# Editing a nanobody against a Microbacterium FMN-binding domain protein

The target, an FMN-binding domain-containing protein from Microbacterium: MTGEADAVSDYQDGSYDATGWYGSLPSHHDVTLTLRDDAVTEVQITTPADDPVSLEYQQRFAAALPGEIIGRDIDTLQIDRLAGASGCSEGFMDALAKIKNAAQS

The starting nanobody: QLQLVESGGGLVQPGGSLRLSCEASGFIFSTASMGWYRQAPGKQRELVAFIVDPDNIKYADSVKGRFTISRDNAKNTVYLQMNSLRPEDTAIYYCAANVVPRGIYTYYWGKGTPVTVSS

Co-folded model of the target and the binder:
């Protein structure tokens, strides 16, 4: 049984894709994060909503998102109501959980 | 092709001021969110300032009250006014753009402009 050092990276560097779901289908975001040394260095996110109101919320969320996550340790990210979009925040956090699981493998 | 070209970096004494500019091309500037980030040697790149529009601006706590981000959509340019500079502000400063051509927001980086604050 080996002890773990706190300075060891918990996530493999790379780019990871996941779909995050919220509310009713097809409420979602497709998210790509690039990780380096446990930090987010790049983000790509889609705004697939069909109706104008939902699309506007997705666009506000997507526009604000990089300012909240880029340069941050992925384990510190807690997005709740970014740009007034609690549903979109839930969708992002769902995608993030999947990305963390994939990157730890 | 998409380009972000930073300028305005250099050597300045503590307490001095610099204005960084980032000229953008290859995308519809008015629909993009823009940011300034910095990276000191041995450190991770960190947010300095991020602007969606004049009513939606975010600053790192370490620069609030000293730095101001702004944009001129007619000139496709984002600015960072840096006042009361400190040695701890020494870093390479990067312009970044959150660009949306077809419903996909994608993040792009400039090449960076070095800023050195030293006596």
């Amino acid at each position: 049984m080996t002890g773990e050092a706190d300075a060891v990276s918990d996530y493999q560097d790379g780019s990871y894709d996941a779909t995050g779901w919220y509310g009713s289908l097809p409420s979602h975001h497709d998210v790509t994060l690039t990780l380096r040394d446990d930090a987010v260095t790049e983000v790509q996110i889609t705004t697939p909503a069909d109706d104008p109101v939902s699309l506007e919320y997705q666009q506000r969320f997507a526009a604000a998102l990089p300012g909240e996550i880029i340069g941050r340790d992925i384990d510190t990210l807690q997005i709740d109501r970014l740009a007034g979009a609690s549903g979109c925040s839930e969708g992002f956090m769902d995608a993030l959980a999947k990305i963390k699981n994939a990157a730890q493998s | 092709q998409l380009q972000l070209v930073e300028s305005g970096g250099g050597l300045v004494q503590p307490g001095g001021s610099l204005r960084l500019s980032c000229e953008a091309s290859g995308f519809i500037f008015s629909t993009a969110s823009m940011g300034w980030y910095r990276q000191a040697p041995g450190k991770q790149r960190e947010l300095v300032a991020f602007i969606v529009d004049p009513d939606n601006i975010k600053y790192a706590d370490s620069v609030k009250g000293r730095f101001t981000i702004s944009r001129d959509n007619a000139k496709n340019t984002v600015y960072l006014q840096m006042n009361s500079l400190r040695p701890e502000d020494t870093a390479i400063y990067y312009c970044a753009a959150n660009v949306v051509p077809r419903g996909i927001y994608t993040y792009y980086w400039g090449k960076g402009t070095p800023v050195t604050v030293s006596s």

The nanobody's CDR3 loop pairs backbone to backbone with the target's strand edge at V43, I45 and T47. Side chains from its CDRs and framework cover the neighboring helical stretch, target Q59 to E68, and reach target I70.

None of these binders has been made or tested, so all structures and binding effects are predictions. Numbering runs sequentially along each chain, without an antibody scheme.

## G103F+Y107N

Problem: What happens when CDR3 gains one ring and loses another?

Solution: G103F+Y107N is expected to hurt badly. F103 keeps the backbone bond to target T47 and reaches target L55. N107 still bonds to target V43 and touches I70, but gives up tyrosine's packing on P66. Elsewhere, binder Y105 gains a bond to target Q59, while binder N98 loses its bond to target A63. The lost nonpolar cover may matter, though neither edit is isolated.

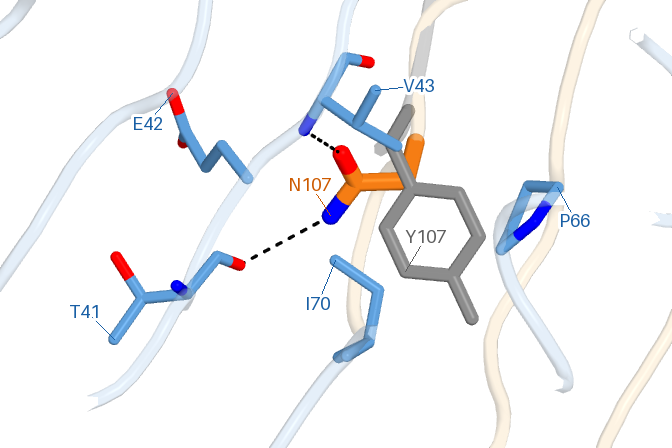
Y107N near target V43, P66 and I70, with the old side chain gray, the new one orange and target residues blue. Throughout, dashed lines are the polar contacts of just the one model drawn; the text goes by what most predictions agree on, which may be fewer bonds.

## G103T

Problem: Can threonine stand in for this CDR3 glycine?

Solution: With G103T, the model finds binding less likely. The backbone bond to target T47 survives, so the contacts don't explain the decline.

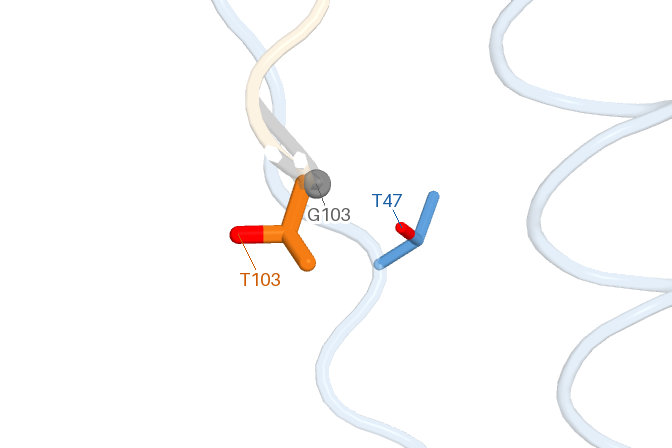
G103T beside target T47.

## K58L+I104T

Problem: What if CDR2 loses a charge and CDR3 gains a hydroxyl?

Solution: K58L+I104T is far less likely to bind, by the model, and has no reliable placement. Binder K58 had rested on target G67 and formed a salt bridge with E68, while binder I104 lay against target Q44. Leucine cannot pair with a negative charge, which is one plausible cost.

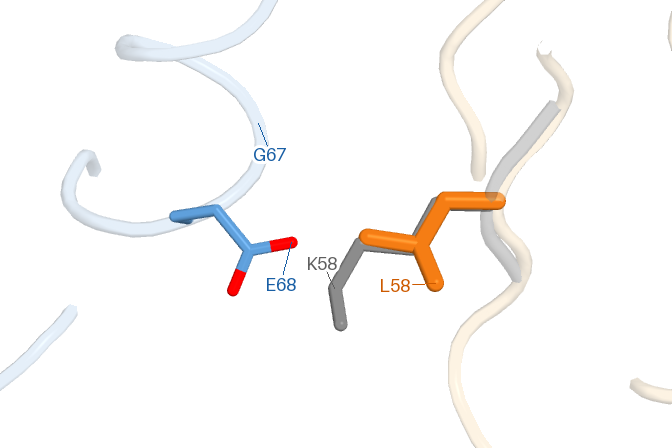
K58L laid onto the earlier pose, near target G67 and E68.

## F50L+Y105L

Problem: Can leucines replace aromatic rings in CDR2 and CDR3?

Solution: F50L+Y105L is expected to hurt greatly, leaving the binding geometry uncertain. In the running best, F50 covers target A64, P66 and G67, and Y105 spans target T47, Q59, A62 and A63. Leucine may be too small for one of these patches, or the wrong shape.

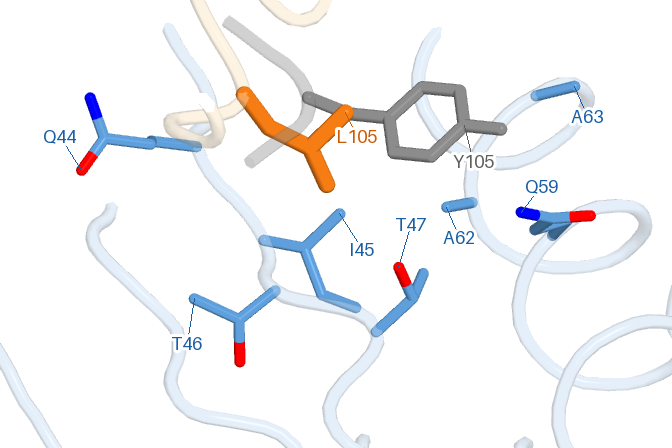
Y105L overlaid on the earlier pose, near target T47, Q59, A62 and A63.

## I104L+T106Y

Problem: How does CDR3 take a shifted branch and an added ring?

Solution: The model makes I104L+T106Y much less likely to bind. Binder position 104 moves its packing from target Q44 to I45. Y106 still touches target Q44 but lacks threonine's hydrogen bond, suggesting a poorer match to that polar side chain.

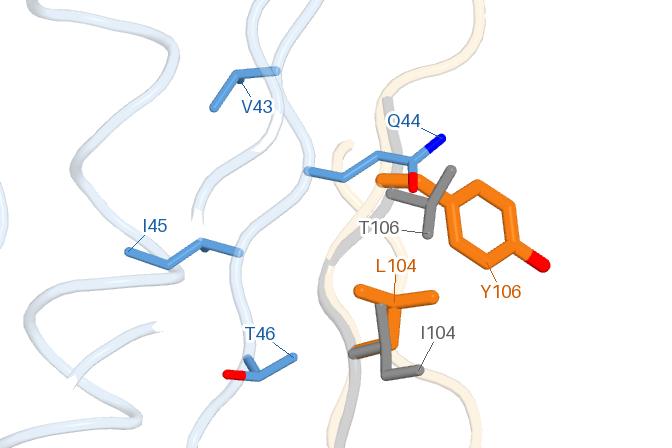
I104L+T106Y along target V43 to T46.

## N98Y

Problem: What does tyrosine do near the start of CDR3?

Solution: N98Y is expected to hurt severely, and no dependable pose emerges. Asparagine's compact amide had bonded to the backbone of target A62 and A63 while resting on P66. A bulky ring probably cannot reproduce that fit.

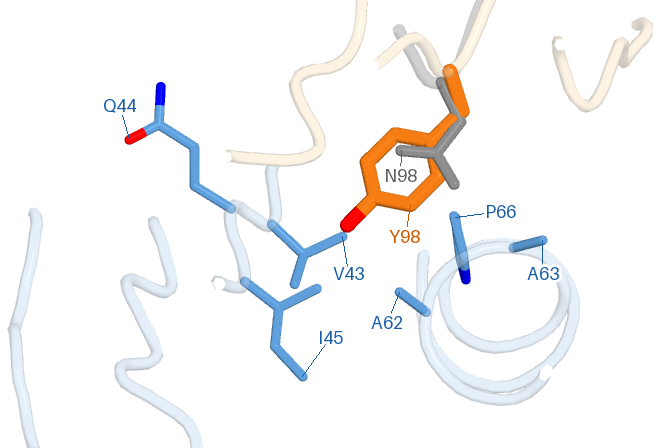
N98Y near target A62, A63 and P66.

## I104P+Y105F

Problem: What comes of stiffening CDR3 and removing a hydroxyl?

Solution: Binding becomes far less likely with I104P+Y105F, by the model, which cannot settle on a placement. Binder I104 had touched target Q44, and binder Y105 had paired with the backbone of target I45. Proline may distort that pairing, though the missing hydroxyl could also contribute.

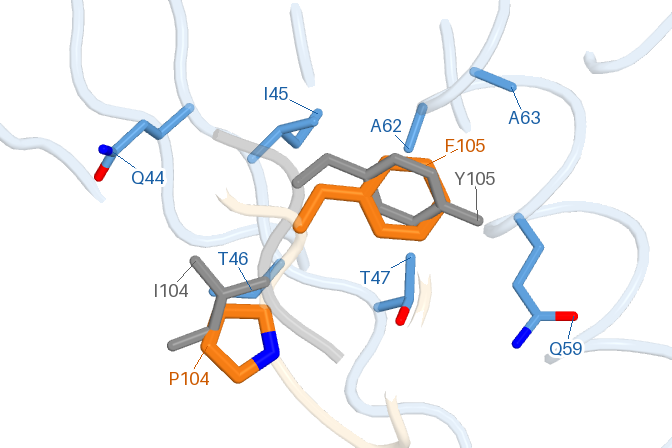
I104P+Y105F near target Q44, I45, Q59 and A63.

## V100P

Problem: How does proline fare earlier in the loop?

Solution: V100P is expected to help, and this candidate becomes the running best. Neither valine nor proline holds a steady contact with the target here. Proline restricts the backbone, so it may favor the loop's bound shape.

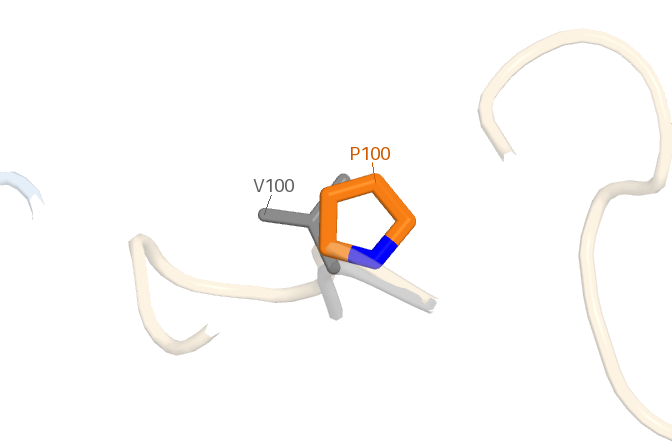
V100P, with no target residue close enough to draw.

## S33L+V52F

Problem: What do larger hydrophobic side chains do in CDR1 and CDR2?

Solution: S33L+V52F is expected to hurt a great deal, with no trustworthy pose. Binder S33 had bonded to the backbone of target A63, and binder V52 had sat against target A63 and A64. Such a close approach to the helix probably leaves little room for bulk.

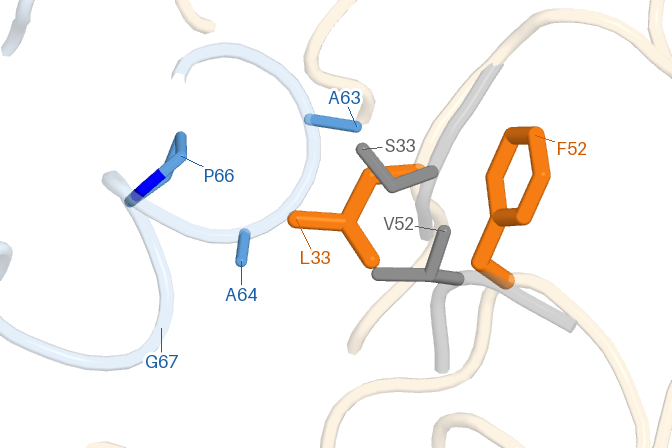
S33L+V52F laid onto the earlier pose, near target A63, A64, P66 and G67.

## N98I+Y105M

Problem: Do nonpolar replacements suit these CDR3 positions?

Solution: By the model, N98I+Y105M is much less likely to bind, and its placement is unresolved. Isoleucine lacks the amide that bonded to target A62 and A63, and methionine lacks the flat ring that covered them. Either loss could be responsible.

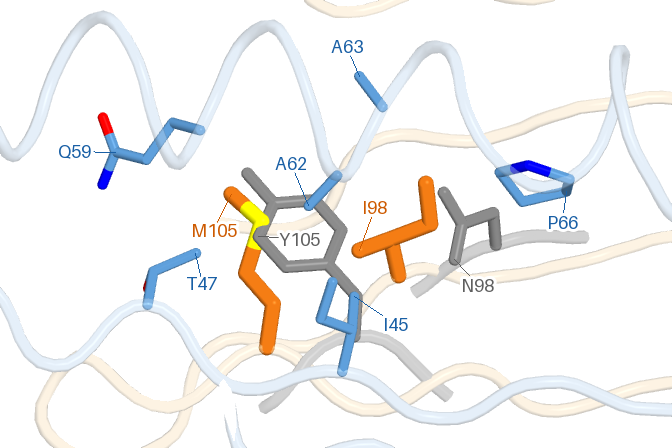
N98I+Y105M near target Q59, A62, A63 and P66.

## V52I

Problem: Does one extra carbon in CDR2 matter?

Solution: V52I is expected to hurt. Isoleucine touches target A63 and A64 just as valine does, so the contacts offer no clear cause. Crowding is one possibility.

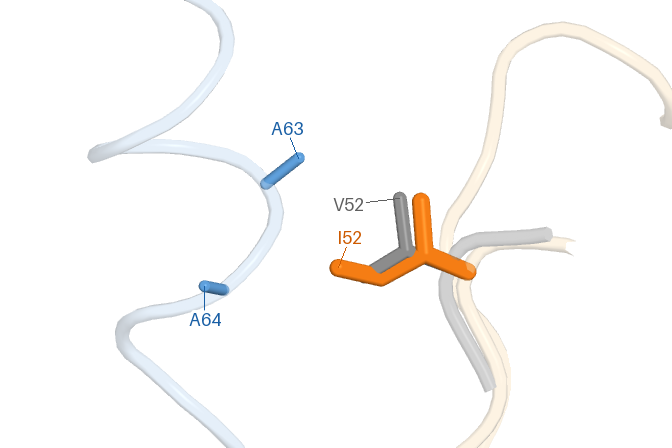
V52I beside target A63 and A64.

## M34L+Y107L

Problem: What happens with leucine in both CDR1 and CDR3?

Solution: M34L+Y107L is more likely to bind, by the model, and both edits join V100P in the running best. Binder position 34 has no steady target contact before or after. L107 loses the backbone bond to target V43 but now packs against it, while still covering target P66 and I70. Leucine plausibly suits this hydrophobic patch, although M34L may share the credit.

Elsewhere, binder S33 and L47 gain packing on target A63 and G67, respectively. Binder W109 gains a hydrogen bond to target E42, and binder Q44 loses its bond to target D37.

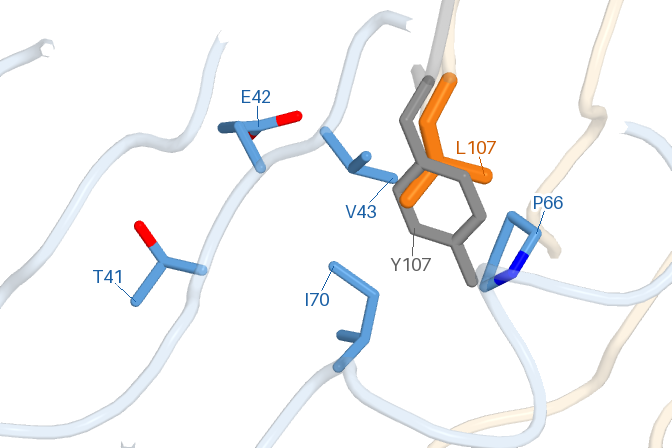
Y107L near target V43, P66 and I70.

## P101S+Y105W

Problem: What if CDR3 drops a proline and enlarges a ring?

Solution: P101S+Y105W is expected to help, and both edits are carried forward. Neither residue at binder position 101 steadily touches the target. W105 keeps the backbone bond to target I45 and the packing on Q59, A62 and A63, but leaves T47. Its broader ring may cover the helix better, or serine may relax the loop.

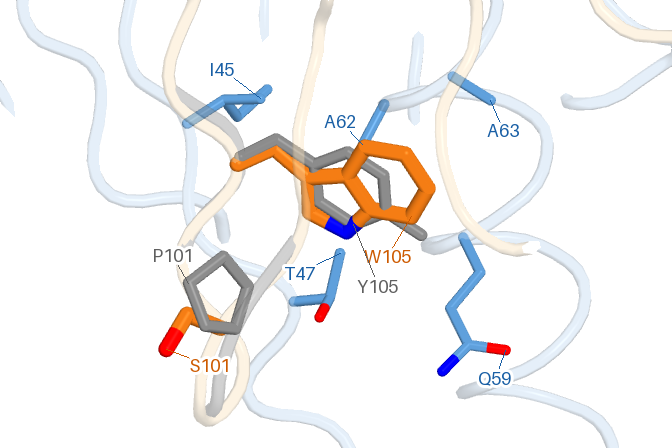
P101S+Y105W with target I45, T47, Q59, A62 and A63.

## F50G+G103Q

Problem: What follows when CDR2 gains a glycine and CDR3 loses one?

Solution: F50G+G103Q is about as likely to bind, by the model, so the running best stands. G50 gives up the ring's contacts with target A64, P66 and G67, and binder V52 loses target A64. Q103 keeps its backbone bonding to target T47, and both it and binder W105 now pack there. Gains may offset losses.

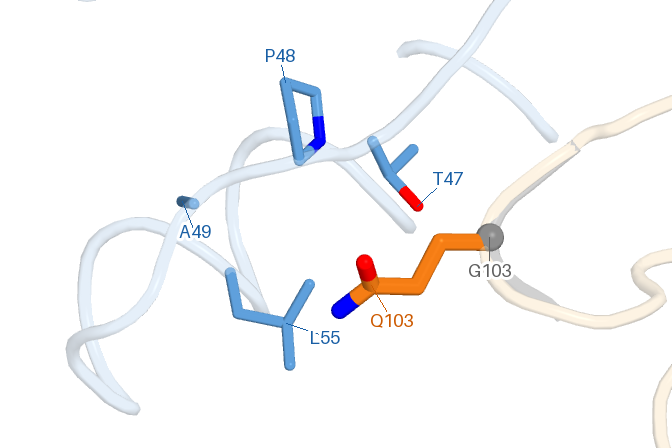
G103Q near target T47, P48, A49 and L55.

## F50M+N98S

Problem: How do a flexible CDR2 side chain and a shorter CDR3 one fare?

Solution: Little change is expected from F50M+N98S, which is not kept. M50 retains target A64 and G67 but loses P66. S98 only grazes target A62 and P66, without asparagine's hydrogen bonds, while binder W105 picks up target T47. Those bonds seem dispensable here, so N98Y may have suffered mainly from bulk.

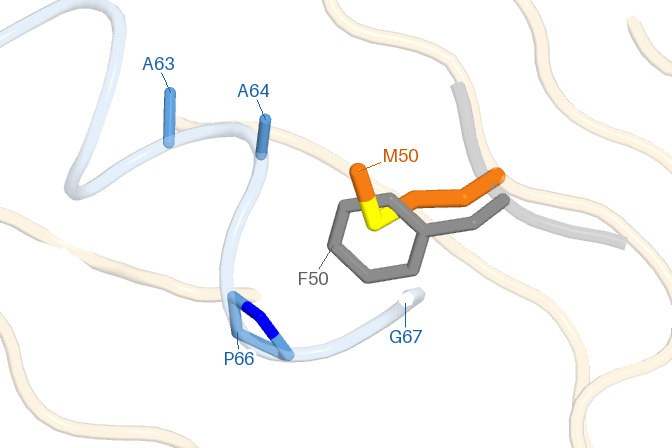
F50M near target A63, A64, P66 and G67.

## S33A+G103T

Problem: What if CDR1 sheds a hydroxyl while CDR3 takes one on?

Solution: S33A+G103T is expected to neither help nor hurt, and is set aside. A33 loses the hydrogen bond to target A63 but still packs there. T103 preserves the backbone bonding to target T47. The earlier cost of G103T may depend on the surrounding sequence, or be masked by S33A.

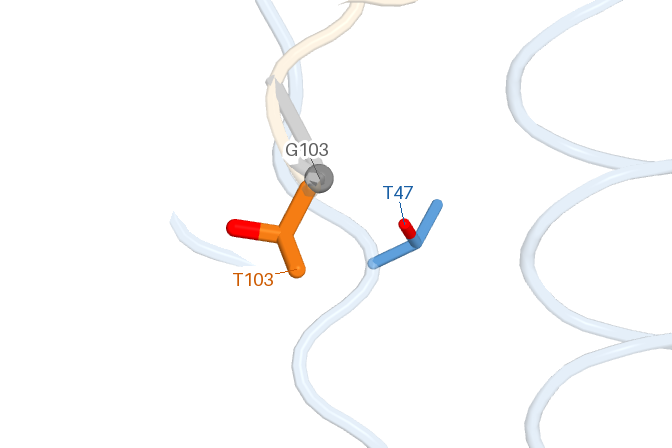
G103T next to target T47.

## D53T+R102G

Problem: Does removing charges from CDR2 and CDR3 matter?

Solution: The model finds D53T+R102G about as likely to bind as the running best, which stays. Neither position steadily engages the target before or after, consistent with that result.

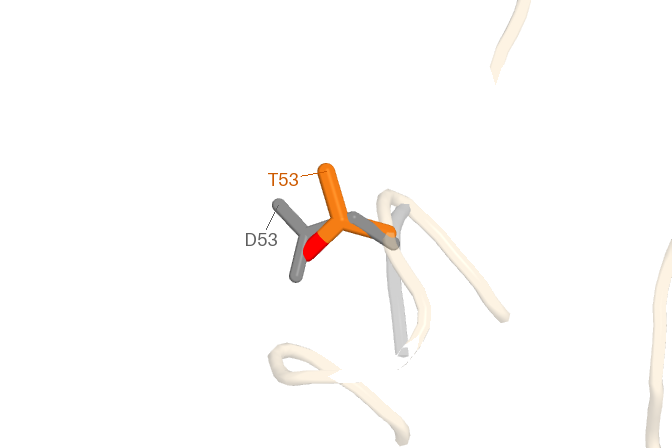
D53T, with no target residue near enough to show.

## T106R

Problem: How does a long, charged side chain fare in CDR3?

Solution: T106R is expected to make little difference and is not adopted. Like threonine, arginine hydrogen-bonds to target Q44, and it adds packing there, while binder L107 loses touch with target V43. Together with the tyrosine candidate, this suggests the bond matters more than size.

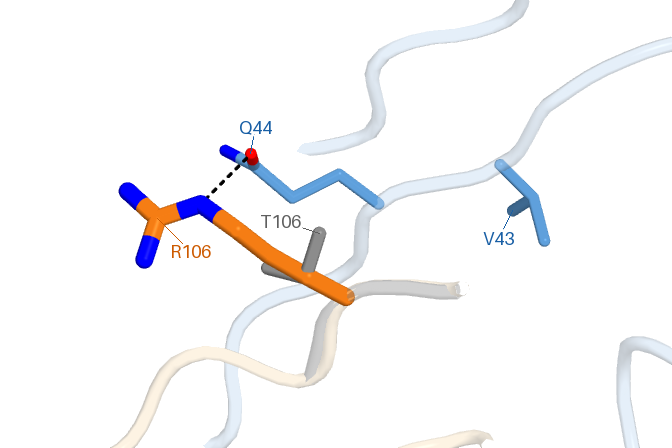
T106R beside target V43 and Q44.

## I104T

Problem: What does this polar CDR3 swap do alone?

Solution: I104T leaves predicted binding about the same, and the running best holds. Threonine, branched like isoleucine, still rests on target Q44. This points toward K58L as the trouble in K58L+I104T, though the background has since changed.

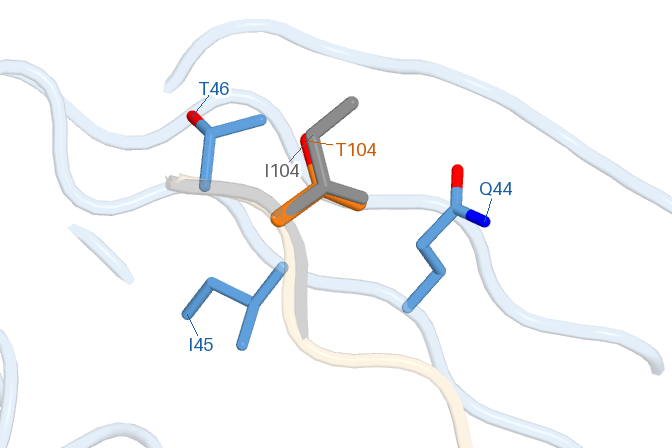
I104T beside target Q44, I45 and T46.

## M34L+V100P+P101S+Y105W+Y107L

The overall best design: QLQLVESGGGLVQPGGSLRLSCEASGFIFSTASLGWYRQAPGKQRELVAFIVDPDNIKYADSVKGRFTISRDNAKNTVYLQMNSLRPEDTAIYYCAANVPSRGIWTLYWGKGTPVTVSS

By the model, it is far more likely to bind than the start, and its interface is predicted with confidence.

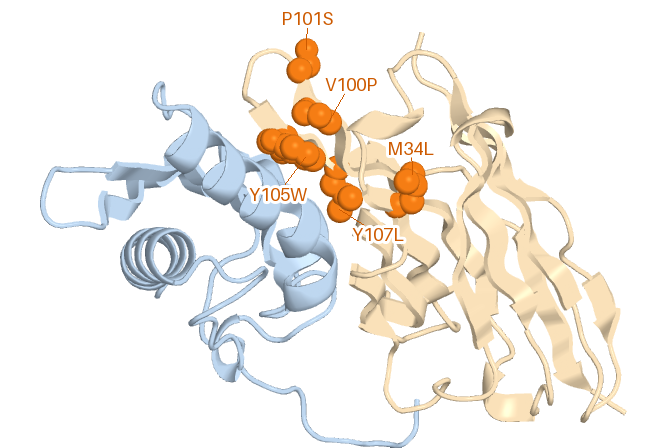
The final complex, target pale blue and binder pale orange, with side chains that differ from the start as orange spheres.

## What this target wants

The predictions favor a CDR3 that pairs through its backbone at 103 and 105 with target T47 and I45. Facing target Q44, they accept isoleucine or threonine at binder 104 and a hydrogen-bonding side chain at 106. They favor a broad aromatic at 105 over the helix and leucine at 107 against target V43, P66 and I70, although each arrived with a partner edit. Proline at binder 100, outside the contact surface, is the only gain shown by a lone edit.

Along the helix, the predictions favor compact residues at binder 33, 52 and 98, and probably lysine at 58 opposite target E68. Binder position 50 appears more forgiving. Framework Y37 and W109 cover target I70, but no edit probes them.

The edits to avoid are those that add bulk against target A62 to A64. On the weaker evidence of paired edits, the predictions also discourage proline at binder 104, a nonaromatic residue at 105, tyrosine at 106 and asparagine at 107.